# Mutating an antibody Fv against a Campylobacter periplasmic protein

The target was a periplasmic protein from Campylobacter, possibly one domain of it: MKYDNKEILYFPPLLSPQITINAGFNLYGKEKLAKYDPKPNARTITHKYYLRNLGEARKLENYFLSKQAMLKSFFIPSYKRDFLALDKQSAPIDAIDIQNTNGGYAVYNQSRFIFLPKYNFSTQIIDIRKDTKKDCEVMILKDTFKTDITADTLIMELINVRFDTDTFTLSKNGAVGYTTTLKFKEVFYE

The starting Fv, with its heavy chain (HC) and light chain (LC) each numbered sequentially, was: VH: QVQLQQPGAELVKPGASVKLSCKASGYDFTMYYINWVKQRPGQGLEWIGNIDNFDGYTNYNERFKSKATLTVDTSSSTAYMQLSSLTSDDSAVYYCARQDLDNPALEYWGQGTLVTVSA VL: EIVMTQAAPSVPVTPGESVSISCRSSKSLTNENGNTELYWFLQRPGQSPQLLIYRASNRYSGVPDRFSGSGSGTAFTLRISRVEAEDVGVYYCLQLEEYPYTFGAGTKLELK

Every structure and outcome here was computed rather than measured, with each effect judged by comparing predicted interfaces.

## The CDR-L1 and CDR-L3 loops

The first mutant, LC Asn31 to His in CDR-L1, came out behind the starting design in the prediction. It replaced a small amide with a larger, polar ring. Neither version could be placed reliably on the target, so no contact explained the result, and the starting Fv remained the working design.

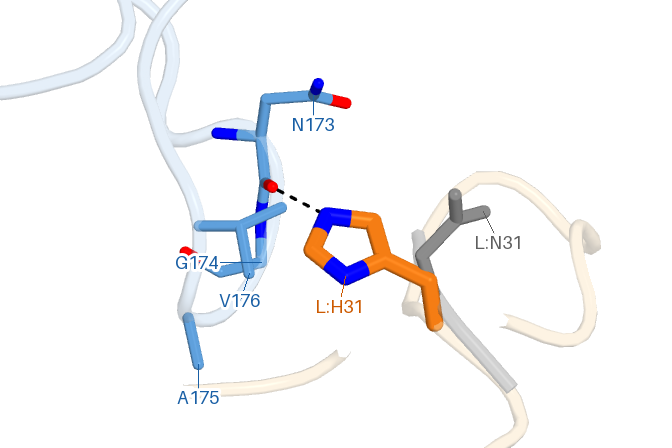
LC Asn31 to His near target Asn173, Gly174, Ala175 and Val176, with the old side chain in gray, the new one in orange and target residues in blue. Here and below, any dashes link polar atoms that lie close in one sampled model; the text follows the consensus of the predictions, so the two can differ.

In the same loop, LC Asn33 to Tyr was expected to hurt. Tyrosine offers a broad aromatic surface and is common in antibody binding sites, but it needs something to rest against. The binding orientation was uncertain before and after, leaving no such partner to identify.

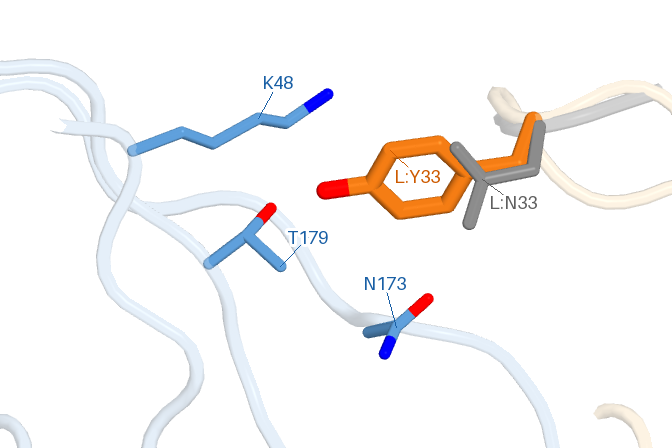
LC Asn33 to Tyr, shown with target Lys48, Asn173 and Thr179.

LC Tyr99 to Phe, in CDR-L3, came out about level in the prediction. With the hydroxyl removed, the model did settle on a placement, in which the ring lay against target Ala175 and Val176. This nonpolar contact brought no clear overall gain, and the working design kept its tyrosine.

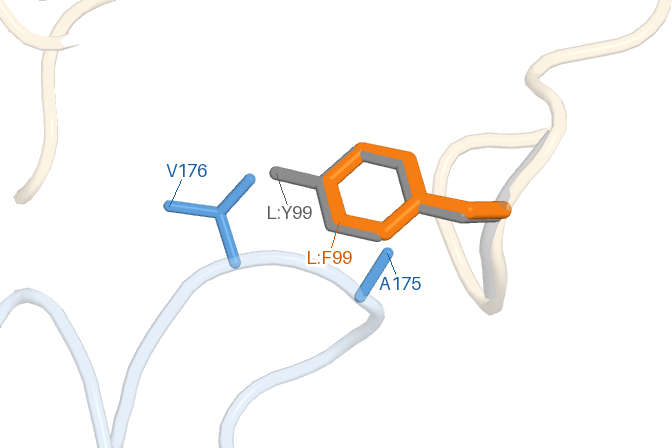
LC Tyr99 to Phe beside target Ala175 and Val176.

Changing LC Asn31 to Leu was expected to give a weaker binder. Leucine is close to asparagine in size, but its side chain cannot form hydrogen bonds. The modelled complex was too uncertain to show whether that mattered.

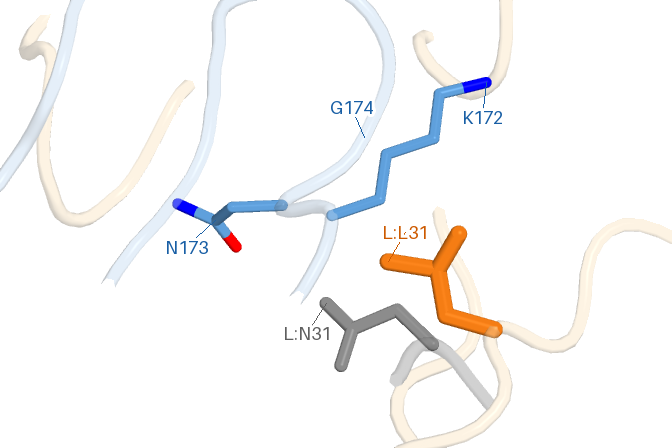
LC Asn31 to Leu near target Lys172, Asn173 and Gly174.

## The HC loops and CDR-L1

The next mutant combined HC Asp102 to Val in CDR-H3 with LC Asn31 to His, and it fell behind in the prediction. No dependable placement emerged. Because the histidine had already been unfavorable alone, the effect of trading the acid for a hydrophobic side chain could not be separated out.

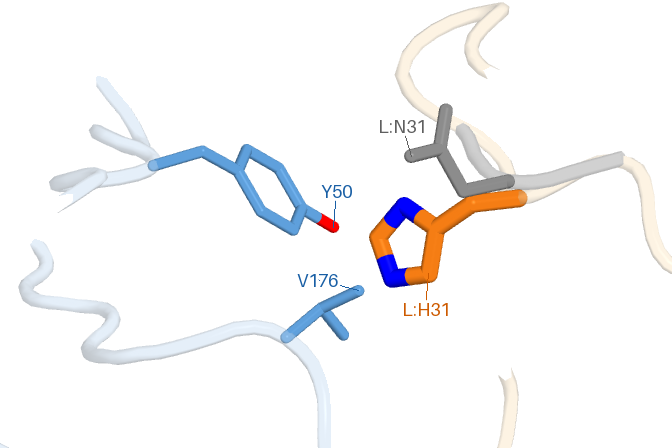
LC Asn31 to His in the double mutant, with target Tyr50 and Val176.

HC Gln99 to Phe in CDR-H3, together with LC Glu32 to Ser in CDR-L1, was expected to hurt. One mutation added aromatic bulk and the other removed a negative charge. With the interface still unresolved, neither could be singled out as the cause.

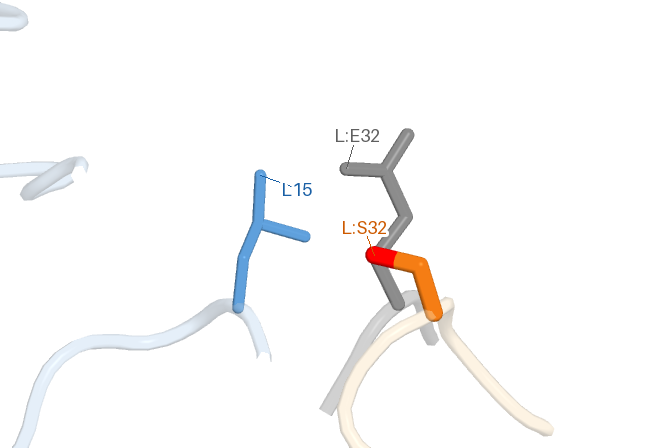
LC Glu32 to Ser, shown with target Leu15.

In CDR-H1, HC Tyr33 to Asp came out behind in the prediction. A large ring gave way to a short, charged side chain that is costly to bury, although there were no trustworthy contacts to confirm that explanation.

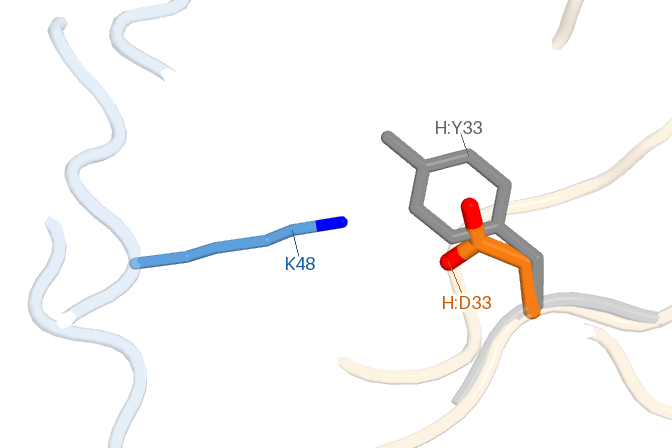
HC Tyr33 to Asp, shown with target Lys48.

A mutant carrying both LC Asn31 to Asp and LC Asn33 to Asp was expected to be a weaker binder. These mutations nearly preserved side-chain shape while making CDR-L1 more negative. The Fv again lacked a reliable position on the target, so the cause stayed open and the working design was still the starting sequence.

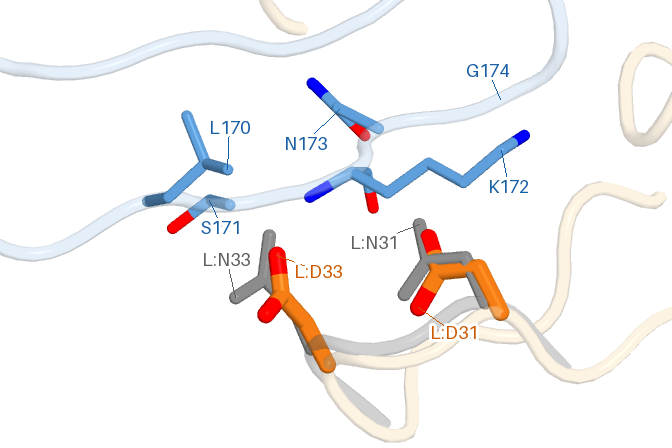
LC Asn31 to Asp and LC Asn33 to Asp, with the target stretch from Leu170 to Gly174.

## The CDR-L3 and CDR-H2 sides of the interface

LC Tyr101 to Asn, in CDR-L3, came out ahead in the prediction, and this mutant became the working design. The Fv now took up a defined position, yet the asparagine only grazed target Ala175. So faint a contact hardly explained the gain. Removing the bulky ring may have let the loop settle against the target, but the earlier placement was too uncertain to check this.

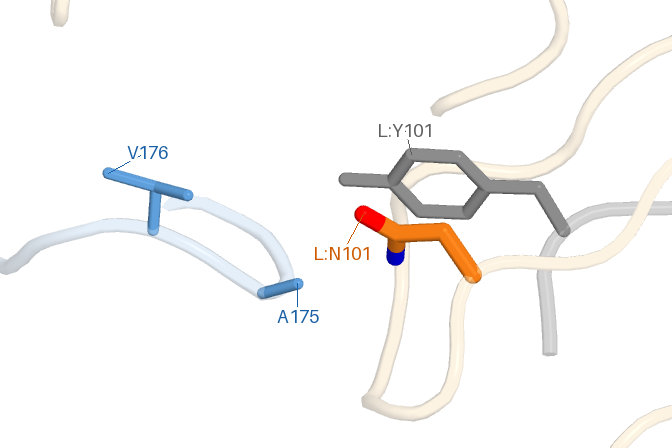
LC Tyr101 to Asn beside target Ala175 and Val176.

On that background, HC Asp52 to Leu in CDR-H2 was expected to help and was carried forward. The aspartate had formed a salt bridge with target Arg52, whereas the leucine merely brushed target Tyr50 and Arg52. However, the Fv shifted: HC Asp55 took over the salt bridge, and HC Tyr33 came to lie against target Tyr50 and hydrogen-bond to it.

In exchange, HC Phe54 and HC Leu101 stopped packing against target Arg52, and HC Asp102 lost its hydrogen bond to target Tyr50. The benefit probably came from this rearrangement more than from the leucine's own contacts. Giving up a salt bridge can be affordable when a neighbor is able to supply it.

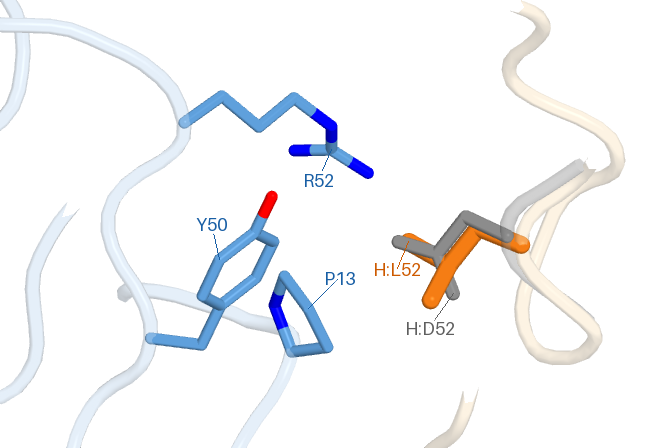
HC Asp52 to Leu near target Pro13, Tyr50 and Arg52, with the previous binder overlaid on the new pose.

LC Asn31 to Pro and LC Tyr99 to Arg, made together, were expected to give a stronger binder, and both entered the working design. LC Asn31 had made only glancing contact with target Lys172 and Gly174, and the proline had no consistent partner. LC Arg99 kept the tyrosine's packing against target Ala175 and added a hydrogen bond to that residue's backbone.

Arginine can do both jobs because it has a long nonpolar stem and a tip that donates hydrogen bonds, while proline may have stiffened CDR-L1. Neither was tried alone, so the credit belonged to the pair. The gain came even though HC Asp102 lost its packing against target Thr179 and LC Asn35 lost a hydrogen bond to the backbone of target Lys172.

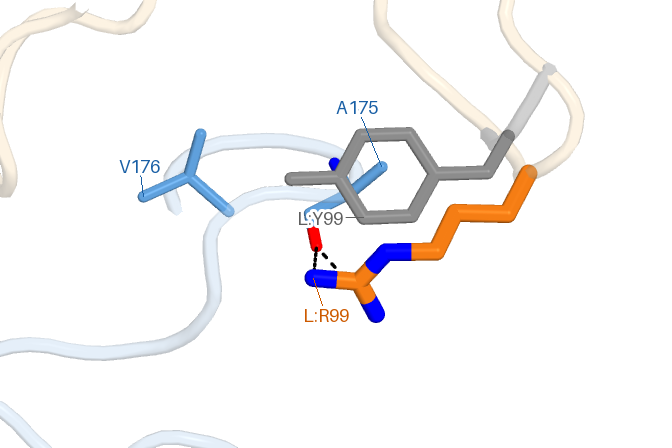
LC Tyr99 to Arg beside target Ala175 and Val176.

## Around target Tyr50, Lys172 and Val176

HC Leu101 to Phe, in CDR-H3, came out behind the working design in the prediction. The leucine had rested against target Leu15 and Tyr50. The phenylalanine kept Tyr50 but exchanged Leu15 for target Val176, and its backbone hydrogen-bonded to target Asn173.

Next door, HC Asp102 gained a hydrogen bond to target Thr179 but also left target Leu15, while HC Met31 came away from target Pro13. The larger ring seemed to draw the HC off this hydrophobic patch, at a cost the new hydrogen bonds did not repay. The leucine stayed.

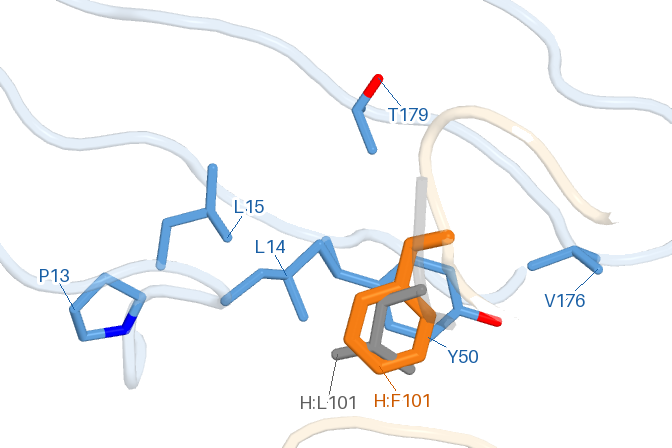
HC Leu101 to Phe among target Pro13, Leu14, Leu15, Tyr50, Val176 and Thr179.

Mutating HC Tyr33 to His was expected to hurt. The tyrosine had both packed against target Tyr50 and hydrogen-bonded to it, whereas the histidine did neither and leaned on target Val176. HC Leu52 gained packing against target Tyr50, and HC Asp102 a hydrogen bond to target Thr179. Packing was lost, though, between HC Met31 and target Pro13, HC Asp102 and target Leu15, and LC Arg99 and target Ala175. Taken with the earlier aspartate mutant, this suggested that the position needed tyrosine's long, hydroxyl-tipped ring, which was retained.

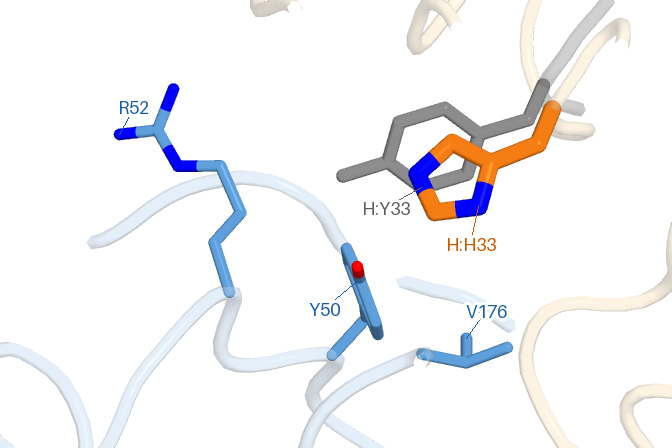
HC Tyr33 to His near target Tyr50, Arg52 and Val176.

With LC Glu97 to Ser in CDR-L3, the Fv was expected to be a weaker binder. The main-chain hydrogen bond with target Ala175 survived, but the short, neutral serine could not replace the glutamate's salt bridge to target Lys172. HC Tyr33 also lost its packing against target Tyr50. The missing charge pair was the likeliest cause, and the working design kept the glutamate.

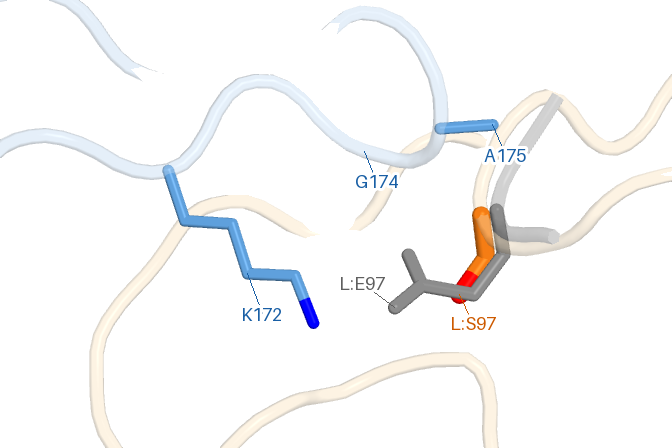
LC Glu97 to Ser near target Lys172, Gly174 and Ala175.

HC Pro104 to Tyr, in CDR-H3, came out far behind in the prediction and was not kept. Like the proline, the tyrosine lay against target Asn173 and Val176, and it even added a hydrogen bond to Asn173. The losses were elsewhere: HC Phe54 parted from target Pro13, HC Gln99 from target Val176, and HC Asp102 from target Leu15. The compact, rigid proline probably held the loop in a shape that let these residues reach the target. A mutation can improve its own contacts while disturbing the wider fit.

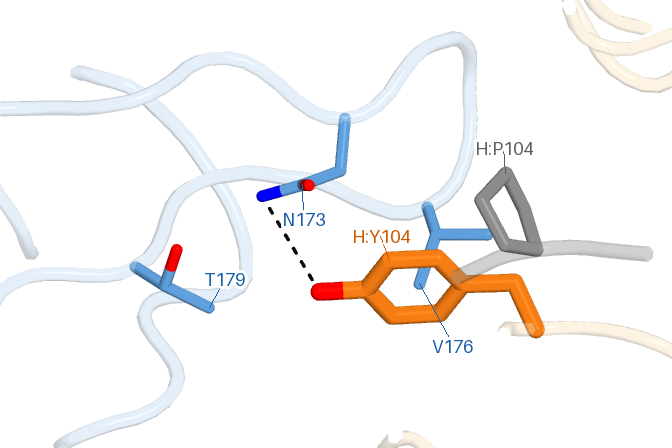
HC Pro104 to Tyr near target Asn173, Val176 and Thr179.

## The whole interface

The best design carried HC Asp52 to Leu, LC Asn31 to Pro, LC Tyr99 to Arg and LC Tyr101 to Asn. It came out far ahead of the starting Fv in the prediction, although confidence in its modelled interface was only moderate.

Its sequence was: VH: QVQLQQPGAELVKPGASVKLSCKASGYDFTMYYINWVKQRPGQGLEWIGNILNFDGYTNYNERFKSKATLTVDTSSSTAYMQLSSLTSDDSAVYYCARQDLDNPALEYWGQGTLVTVSA VL: EIVMTQAAPSVPVTPGESVSISCRSSKSLTPENGNTELYWFLQRPGQSPQLLIYRASNRYSGVPDRFSGSGSGTAFTLRISRVEAEDVGVYYCLQLEERPNTFGAGTKLELK

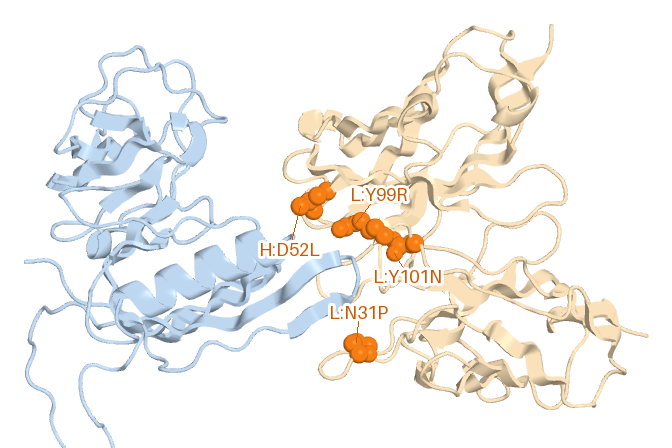
The final complex, with the target in pale blue, the binder in pale orange and the side chains that differ from the start as orange spheres.

The predictions favored a binder that covered target Pro12, Pro13, Leu15 and Tyr50 with nonpolar side chains, supplied here by HC Met31, Phe54 and Leu101, along with a tyrosine at HC 33 to pack against and hydrogen-bond to target Tyr50. Acidic side chains met the target's positive charges: HC Asp55 paired with target Arg52, HC Asp102 with target Lys48, and LC Glu97 with target Lys172. HC Tyr57 also rested against target Arg52, while at HC 52 leucine was preferred to an acid.

Along target Asn173 to Val176, the favored arrangement relied on close packing and backbone hydrogen bonds. HC Pro104, HC Gln99 and LC Glu37 lay against this stretch, while LC Arg99 and the main chain of LC Leu96 and Glu97 bonded to the backbone of target Ala175. Asparagine was preferred to tyrosine at LC 101, and LC Arg99 was supported only in combination with LC Pro31.

The predictions argued against aromatic bulk at HC 101 and especially HC 104, against shortening HC Tyr33, and against removing the charge of LC Glu97. They also disfavored mutants that gained a hydrogen bond while giving up packing against target Pro13 and Leu15.